Engineer: What surface does the binder cover, and what are the starting sequences?

Analyst: It covers a largely hydrophobic patch of helices and neighbouring loops, edged by charged residues, on an FkbM family methyltransferase from a Chloroflexota bacterium. The binder is a 73-residue minibinder. No design here has been made or tested; structures and outcomes alike are predictions.

Engineer: The target sequence is: MFWAHRRGTAVIDYGPFRVREGSTDLAEFAGVFNDHDPGRLERWLVSVTDVVDVGAGAGAFSLLALEVAARAGTQVKVIAVEPDPDDLQFLGSQPFASSLKLLHTSTVTQGGEVPTLLRLNMDGGELELLQAGLPKHIRCLFLRWNHTGSPRDLLPNGFVKLIARDPSGATNWAWERS

The starting binder is: MEDERELIEFAKRLAREYKAENPGYSDYFVALIVASLVIDEFAEDNGLSKEEIIRKLEKVFPELIKELKKKKK

Predicted starting complex, target first:
Amino acid sequence: MFWAHRRGTAVIDYGPFRVREGSTDLAEFAGVFNDHDPGRLERWLVSVTDVVDVGAGAGAFSLLALEVAARAGTQVKVIAVEPDPDDLQFLGSQPFASSLKLLHTSTVTQGGEVPTLLRLNMDGGELELLQAGLPKHIRCLFLRWNHTGSPRDLLPNGFVKLIARDPSGATNWAWERS
Amino acid sequence: MEDERELIEFAKRLAREYKAENPGYSDYFVALIVASLVIDEFAEDNGLSKEEIIRKLEKVFPELIKELKKKKK
């Protein structure tokens, strides 16, 4: 009888999603809607084919994208990228995981030919990525910023700041290609 | 305790109202949104730690799910 009990956290199953007890998972699922400007998210999901969720964690943004797209009457292919093997394994256990393409590599610049919404929730490397510029198929971007300073001018046309009241100190930003 | 019960009852009322305004959102989605809003305000007002916020969410969220799954009469 195996449960990840030796090194794992107890799992709480809410039906549509699962969380690890004592972790930040539930807080991430609860906060993700307001953190990503719901009206902007809906408009963007109607205009793209793919969503790439980098730093997907337990899948809060990926599930949000599926839910909002369904509400808007559209479909998107959600590609969830999670380099942490424990988080990726947990993400793979989610009831909605069969609706995702799961990748463990953080290759955010994979060449694509379809309009893509990118979400970046990384622990580093995003500065260099943004300074190098994004491929043309990346039409819009949500950025969770956990560093000092401001990402405002890292891409042409600049980022719009979304929420300033994050208790964790993180800020959320939106960018759209002209 | 009594503050927690009052918080939960307030959150239940807000969840019913939010669901009525957004009938296309699932009950879980409405509960997540409302729990976040209520707990964030409460945490700011009372200086709750990150761990305390998580514990409050774990208590409040299931109550909102139960409330929203009741028939609306």

What happens with G24Y, in the binder's loop before helix 2, together with Y28L, in that helix?

Analyst: The variant scores below the starting design, which remains the running best. Y24 rests against target R71, which glycine only grazes. L28 keeps contact with target P16 and reaches F17, but loses the tyrosine's packing and backbone hydrogen bond with target Y14. Either mutation could be responsible.

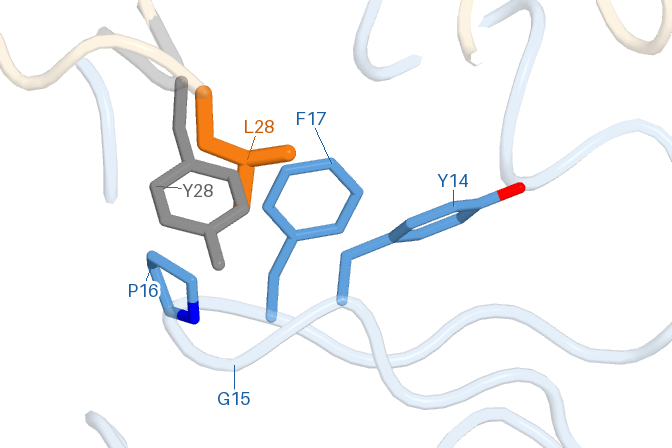
Y28L beside target Y14, G15, P16 and F17, with the old side chain gray, the new one orange and target residues blue. Dashes in these pictures mark polar contacts in a single prediction; some don't hold up in repeat predictions, and the text doesn't count them.

Engineer: What about F61Y, in helix 3?

Analyst: It scores far below the running best. Binder F61 lies against target Y14, F17 and L26, and tyrosine loses L26. A hydroxyl probably suits this hydrophobic spot poorly, and a new hydrogen bond from binder N22 to target R71 does not compensate.

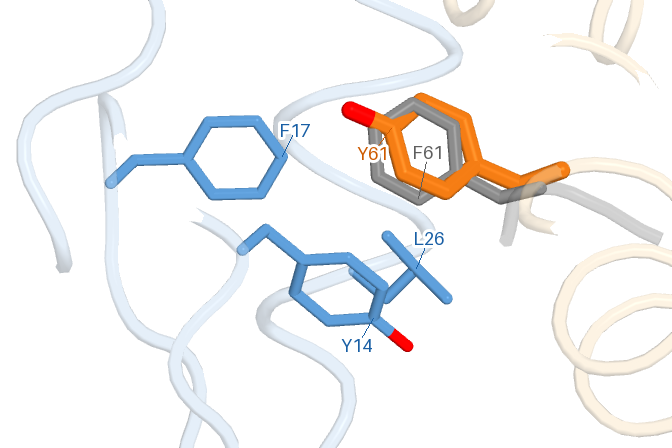
F61Y with target Y14, F17 and L26.

Engineer: And Y28F on its own?

Analyst: That scores level with the running best and is not kept. Phenylalanine holds on to target P16 but gives up both the packing and the hydrogen bond with Y14, at no evident cost in this setting.

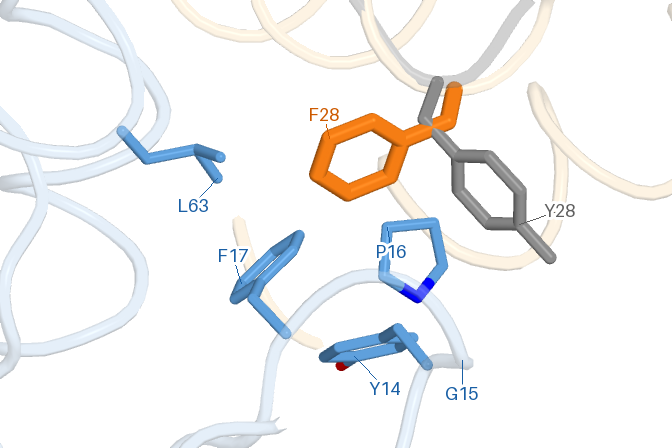
Y28F with target Y14, G15, P16, F17 and L63.

Engineer: How does L37E, in helix 2, fare?

Analyst: It scores above the starting design and becomes the running best. Leucine hardly reaches target N34, whereas glutamate forms a hydrogen bond with it. The gain plausibly comes from giving that polar amide a partner.

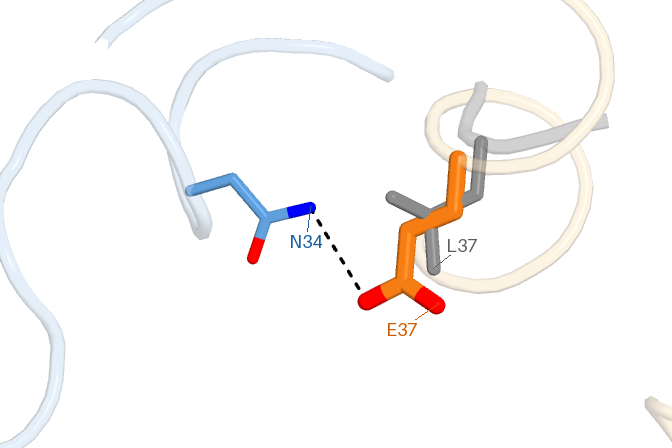
L37E next to target N34.

Engineer: What does E37I do from there?

Analyst: The variant scores far below the running best, so E37 stays. Isoleucine cannot hydrogen-bond through its side chain and only brushes target N34. Losing that bond probably hurts here, even though binder K50 gains contact with target P167.

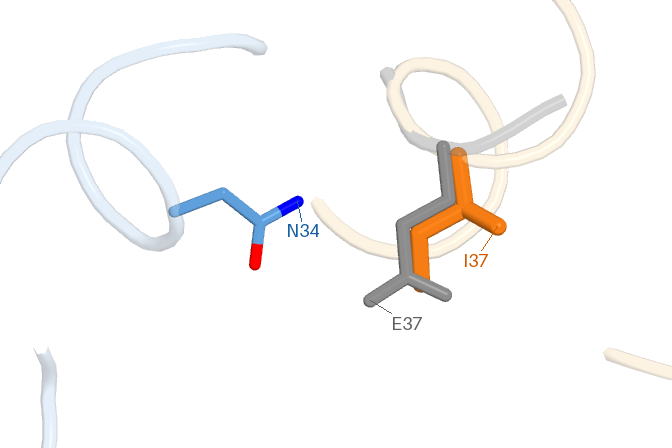
E37I next to target N34.

Engineer: What about Y28F with E37 in place?

Analyst: This time it scores below the running best. The target Y14 contacts disappear as before, leaving P16, and a salt bridge between binder E44 and target R165 also goes. The local change is the same as earlier, so the more distant loss may contribute.

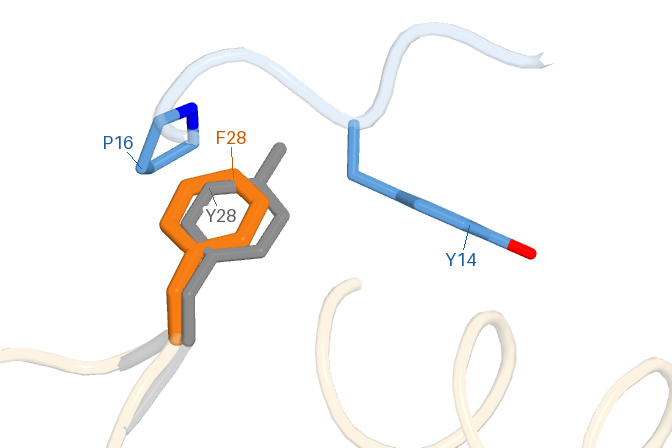
Y28F with target Y14 and P16.

Engineer: And Y18L, in helix 1?

Analyst: Leucine scores below the running best. The tyrosine only skims target F33, and leucine has no consistent target contact. So small a difference at the interface does not explain the drop.

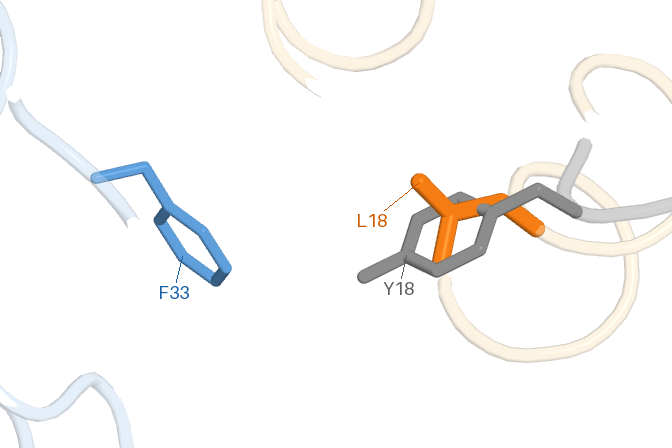
Y18L near target F33.

Engineer: What comes of pairing L32S and D40L, both in helix 2?

Analyst: Together they score far below the running best. Binder L32 nestles among target F17, F29 and A30, which the small, polar serine scarcely reaches. L40 still lies against target R165 but lacks aspartate's complementary charge, and binder E37 loses its bond to target N34. Emptying a hydrophobic site is a likely cause, though the two mutations are not separated.

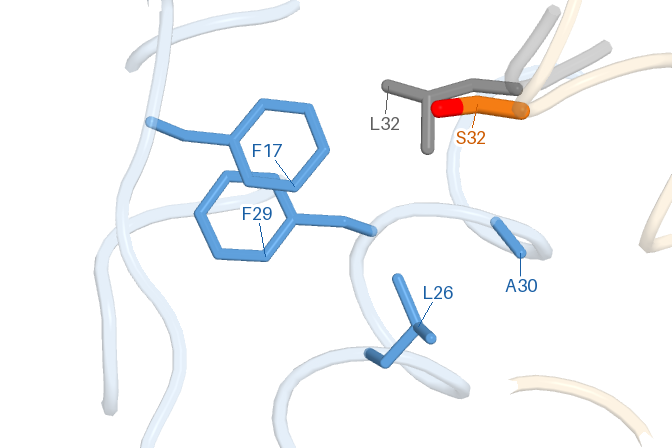
L32S with target F17, L26, F29 and A30.

Engineer: What about I8V, in helix 1?

Analyst: It scores about even with the running best and is left out. Neither side chain has a lasting contact with the target. Elsewhere, binder Y28 picks up target L63 and binder L57 picks up target A30, without apparent benefit.

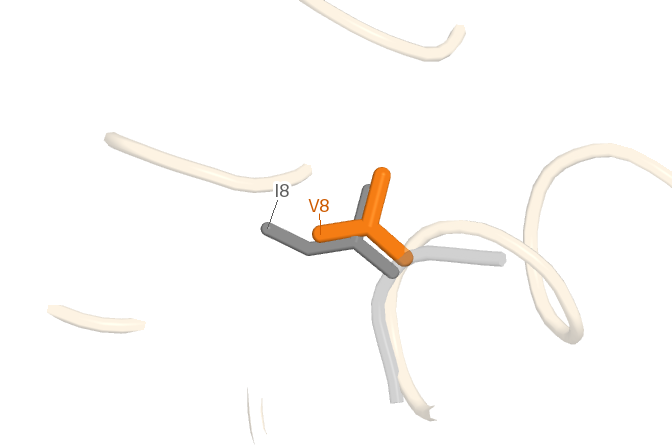
I8V, with no target residue close enough to be drawn.

Engineer: How does S36N, in helix 2, turn out?

Analyst: This variant scores above the running best and replaces it, carrying both N36 and E37. Serine sits against target A30 and hydrogen-bonds to its backbone; asparagine keeps the packing but not the bond. The larger side chain may fill the space better, but the contacts do not settle why it helps.

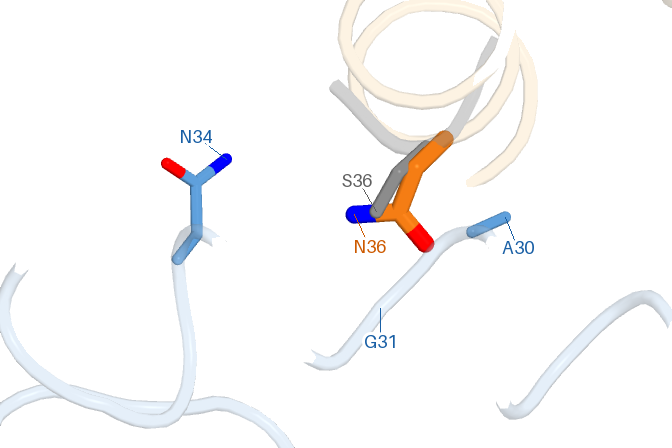
S36N with target A30, G31 and N34.

Engineer: And Y28F on this background?

Analyst: It scores below the running best. Binder Y28 now lies against target P16 and F17 and hydrogen-bonds to target E67. Phenylalanine touches Y14 and P16 instead, and has no hydroxyl to offer E67. Across the Y28F variants, that hydroxyl seems useful to a degree that depends on the rest of the binder.

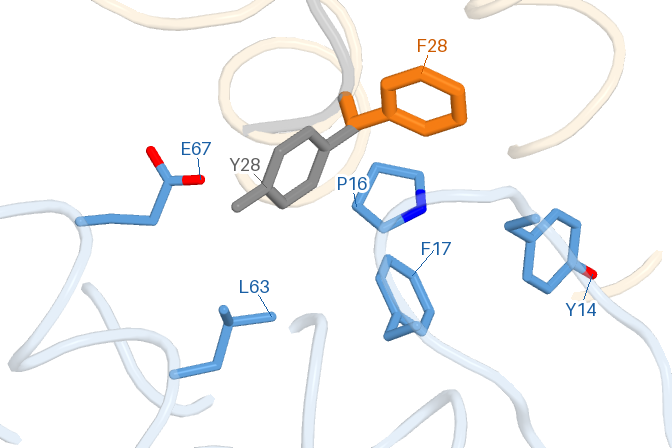
Y28F with target Y14, P16, F17, L63 and E67.

Engineer: What does Y18H do?

Analyst: Histidine scores on a par with the running best, so Y18 stays. Like leucine, it loses the faint contact with target F33, which suggests that contact matters little. A ring at this position may instead support the binder's own fold.

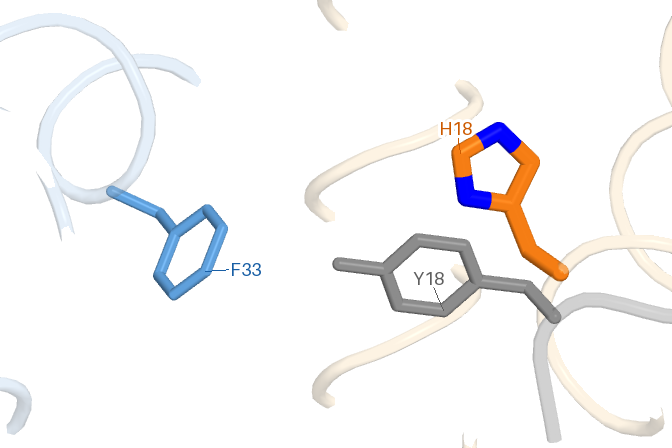
Y18H near target F33.

Engineer: What about I33A, in helix 2?

Analyst: It scores far below the running best. Alanine still meets target F33, but has much less hydrophobic surface than isoleucine. Binder F29 loses target F33 and gains L63, binder Y18 moves against target F33, and binder E37 loses its bond to target N34. The isoleucine's bulk appears to hold this region in position.

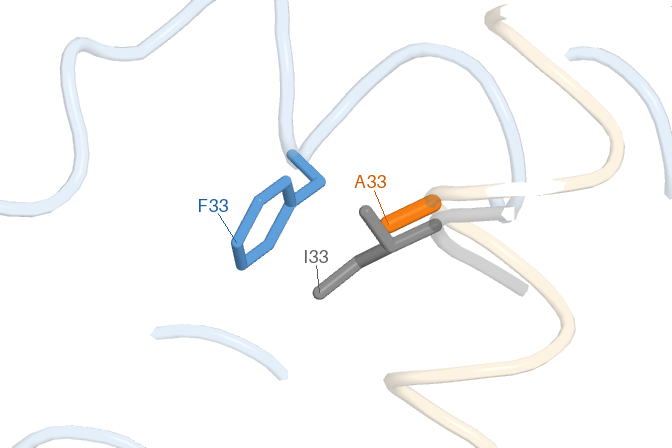
I33A against target F33.

Engineer: And L57Q, in helix 3?

Analyst: Glutamine scores far below the running best. Both side chains contact target L26 and A27, so the likely problem is chemical: a polar amide gives up contact with water to lie against side chains that cannot hydrogen-bond with it.

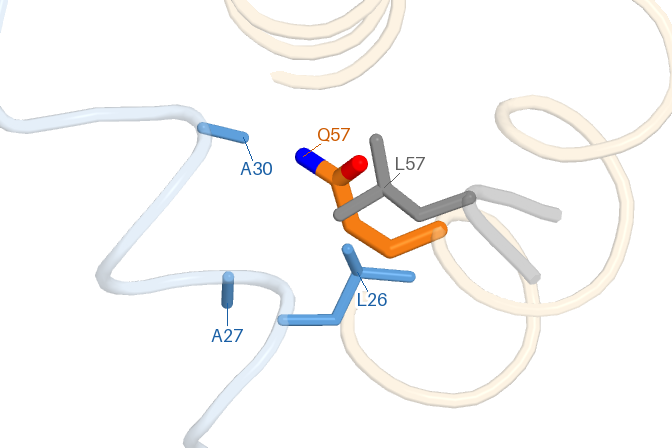
L57Q with target L26, A27 and A30.

Engineer: How about its neighbour, with E58S?

Analyst: The variant scores much the same as the running best and is not adopted. Binder E58 hydrogen-bonds to the backbone of target G22 but sits near the like charge of target E21. Serine drops both and just grazes target L26, so the lost bond and the relieved repulsion may cancel.

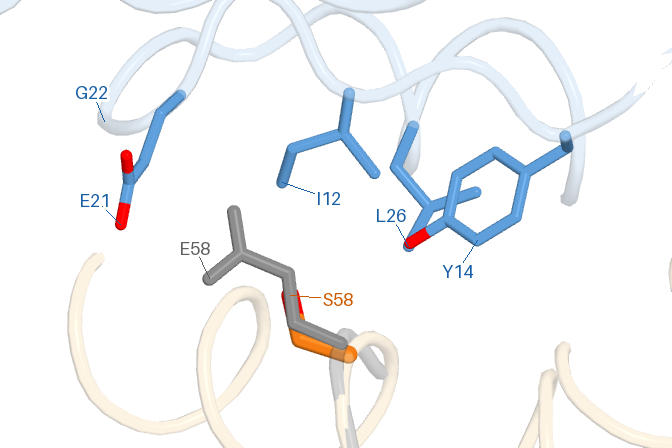
E58S with target I12, Y14, E21, G22 and L26.

Engineer: What happens with S26R, in the loop before helix 2, combined with E37I?

Analyst: The pair scores above the running best and is carried forward. Serine is only marginally in touch with target E67 and R71, whereas arginine forms a salt bridge with E67, and binder Y28 also gains packing there. I37 again gives up the bond to target N34. Since E37I alone does badly earlier, the salt bridge is a plausible source of the gain. However, that comparison precedes S36N, and no variant isolates S26R.

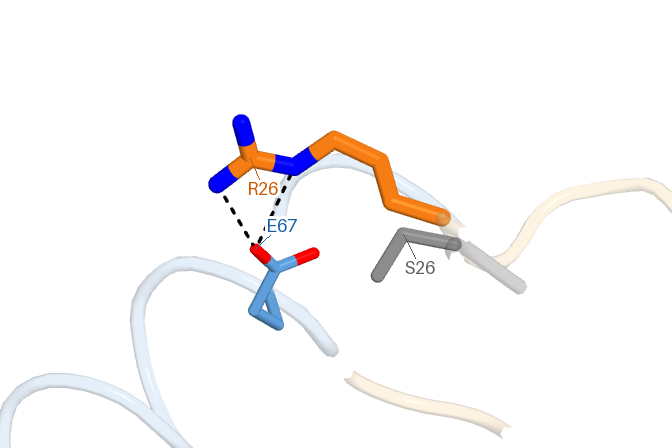
S26R with target E67.

Engineer: Which design is best overall?

Analyst: That one, which differs from the start by S26R, S36N and L37I. It scores far above the starting design, and its interface is predicted with confidence. Its sequence is: MEDERELIEFAKRLAREYKAENPGYRDYFVALIVANIVIDEFAEDNGLSKEEIIRKLEKVFPELIKELKKKKK

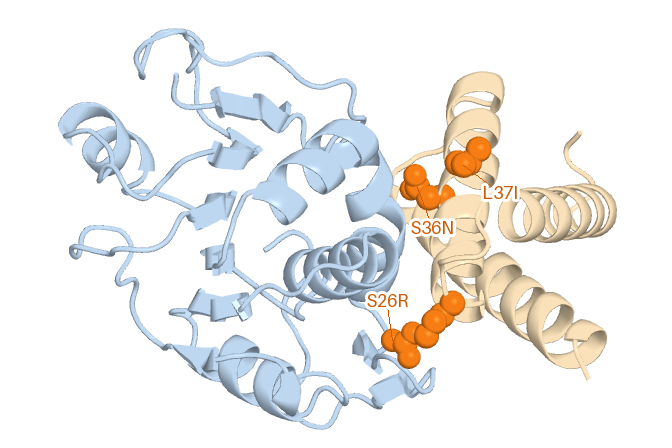
The whole final complex, with the target pale blue, the binder pale orange and the side chains that differ from the start as orange spheres.

Engineer: So what does this target want from a binder?

Analyst: The predictions favor a bulky hydrophobic centre: binder I33 on target F33, L57 by target L26 and A27, and F61 against target Y14, F17 and L26. Binder L32 fills the space by target F17, F29 and A30, though its only mutation is part of a pair. Binder Y25 and F29 also cover target F33 but are never varied.

Around that centre, they favor polar side chains with suitable partners: binder Y28, and probably R26, facing target E67, and binder N36 against target A30 and G31. Binder D40 pairs with target R165, although its contribution is not isolated. Position 37 depends on context: glutamate helps by itself, apparently through target N34, yet the best design has isoleucine. Positions 8 and 58 tolerate the mutations tried, and position 18 accepts histidine better than leucine.

The changes to avoid are shrinking the central side chains or adding polar groups to them, even a single hydroxyl, since these bring large losses in predicted binding.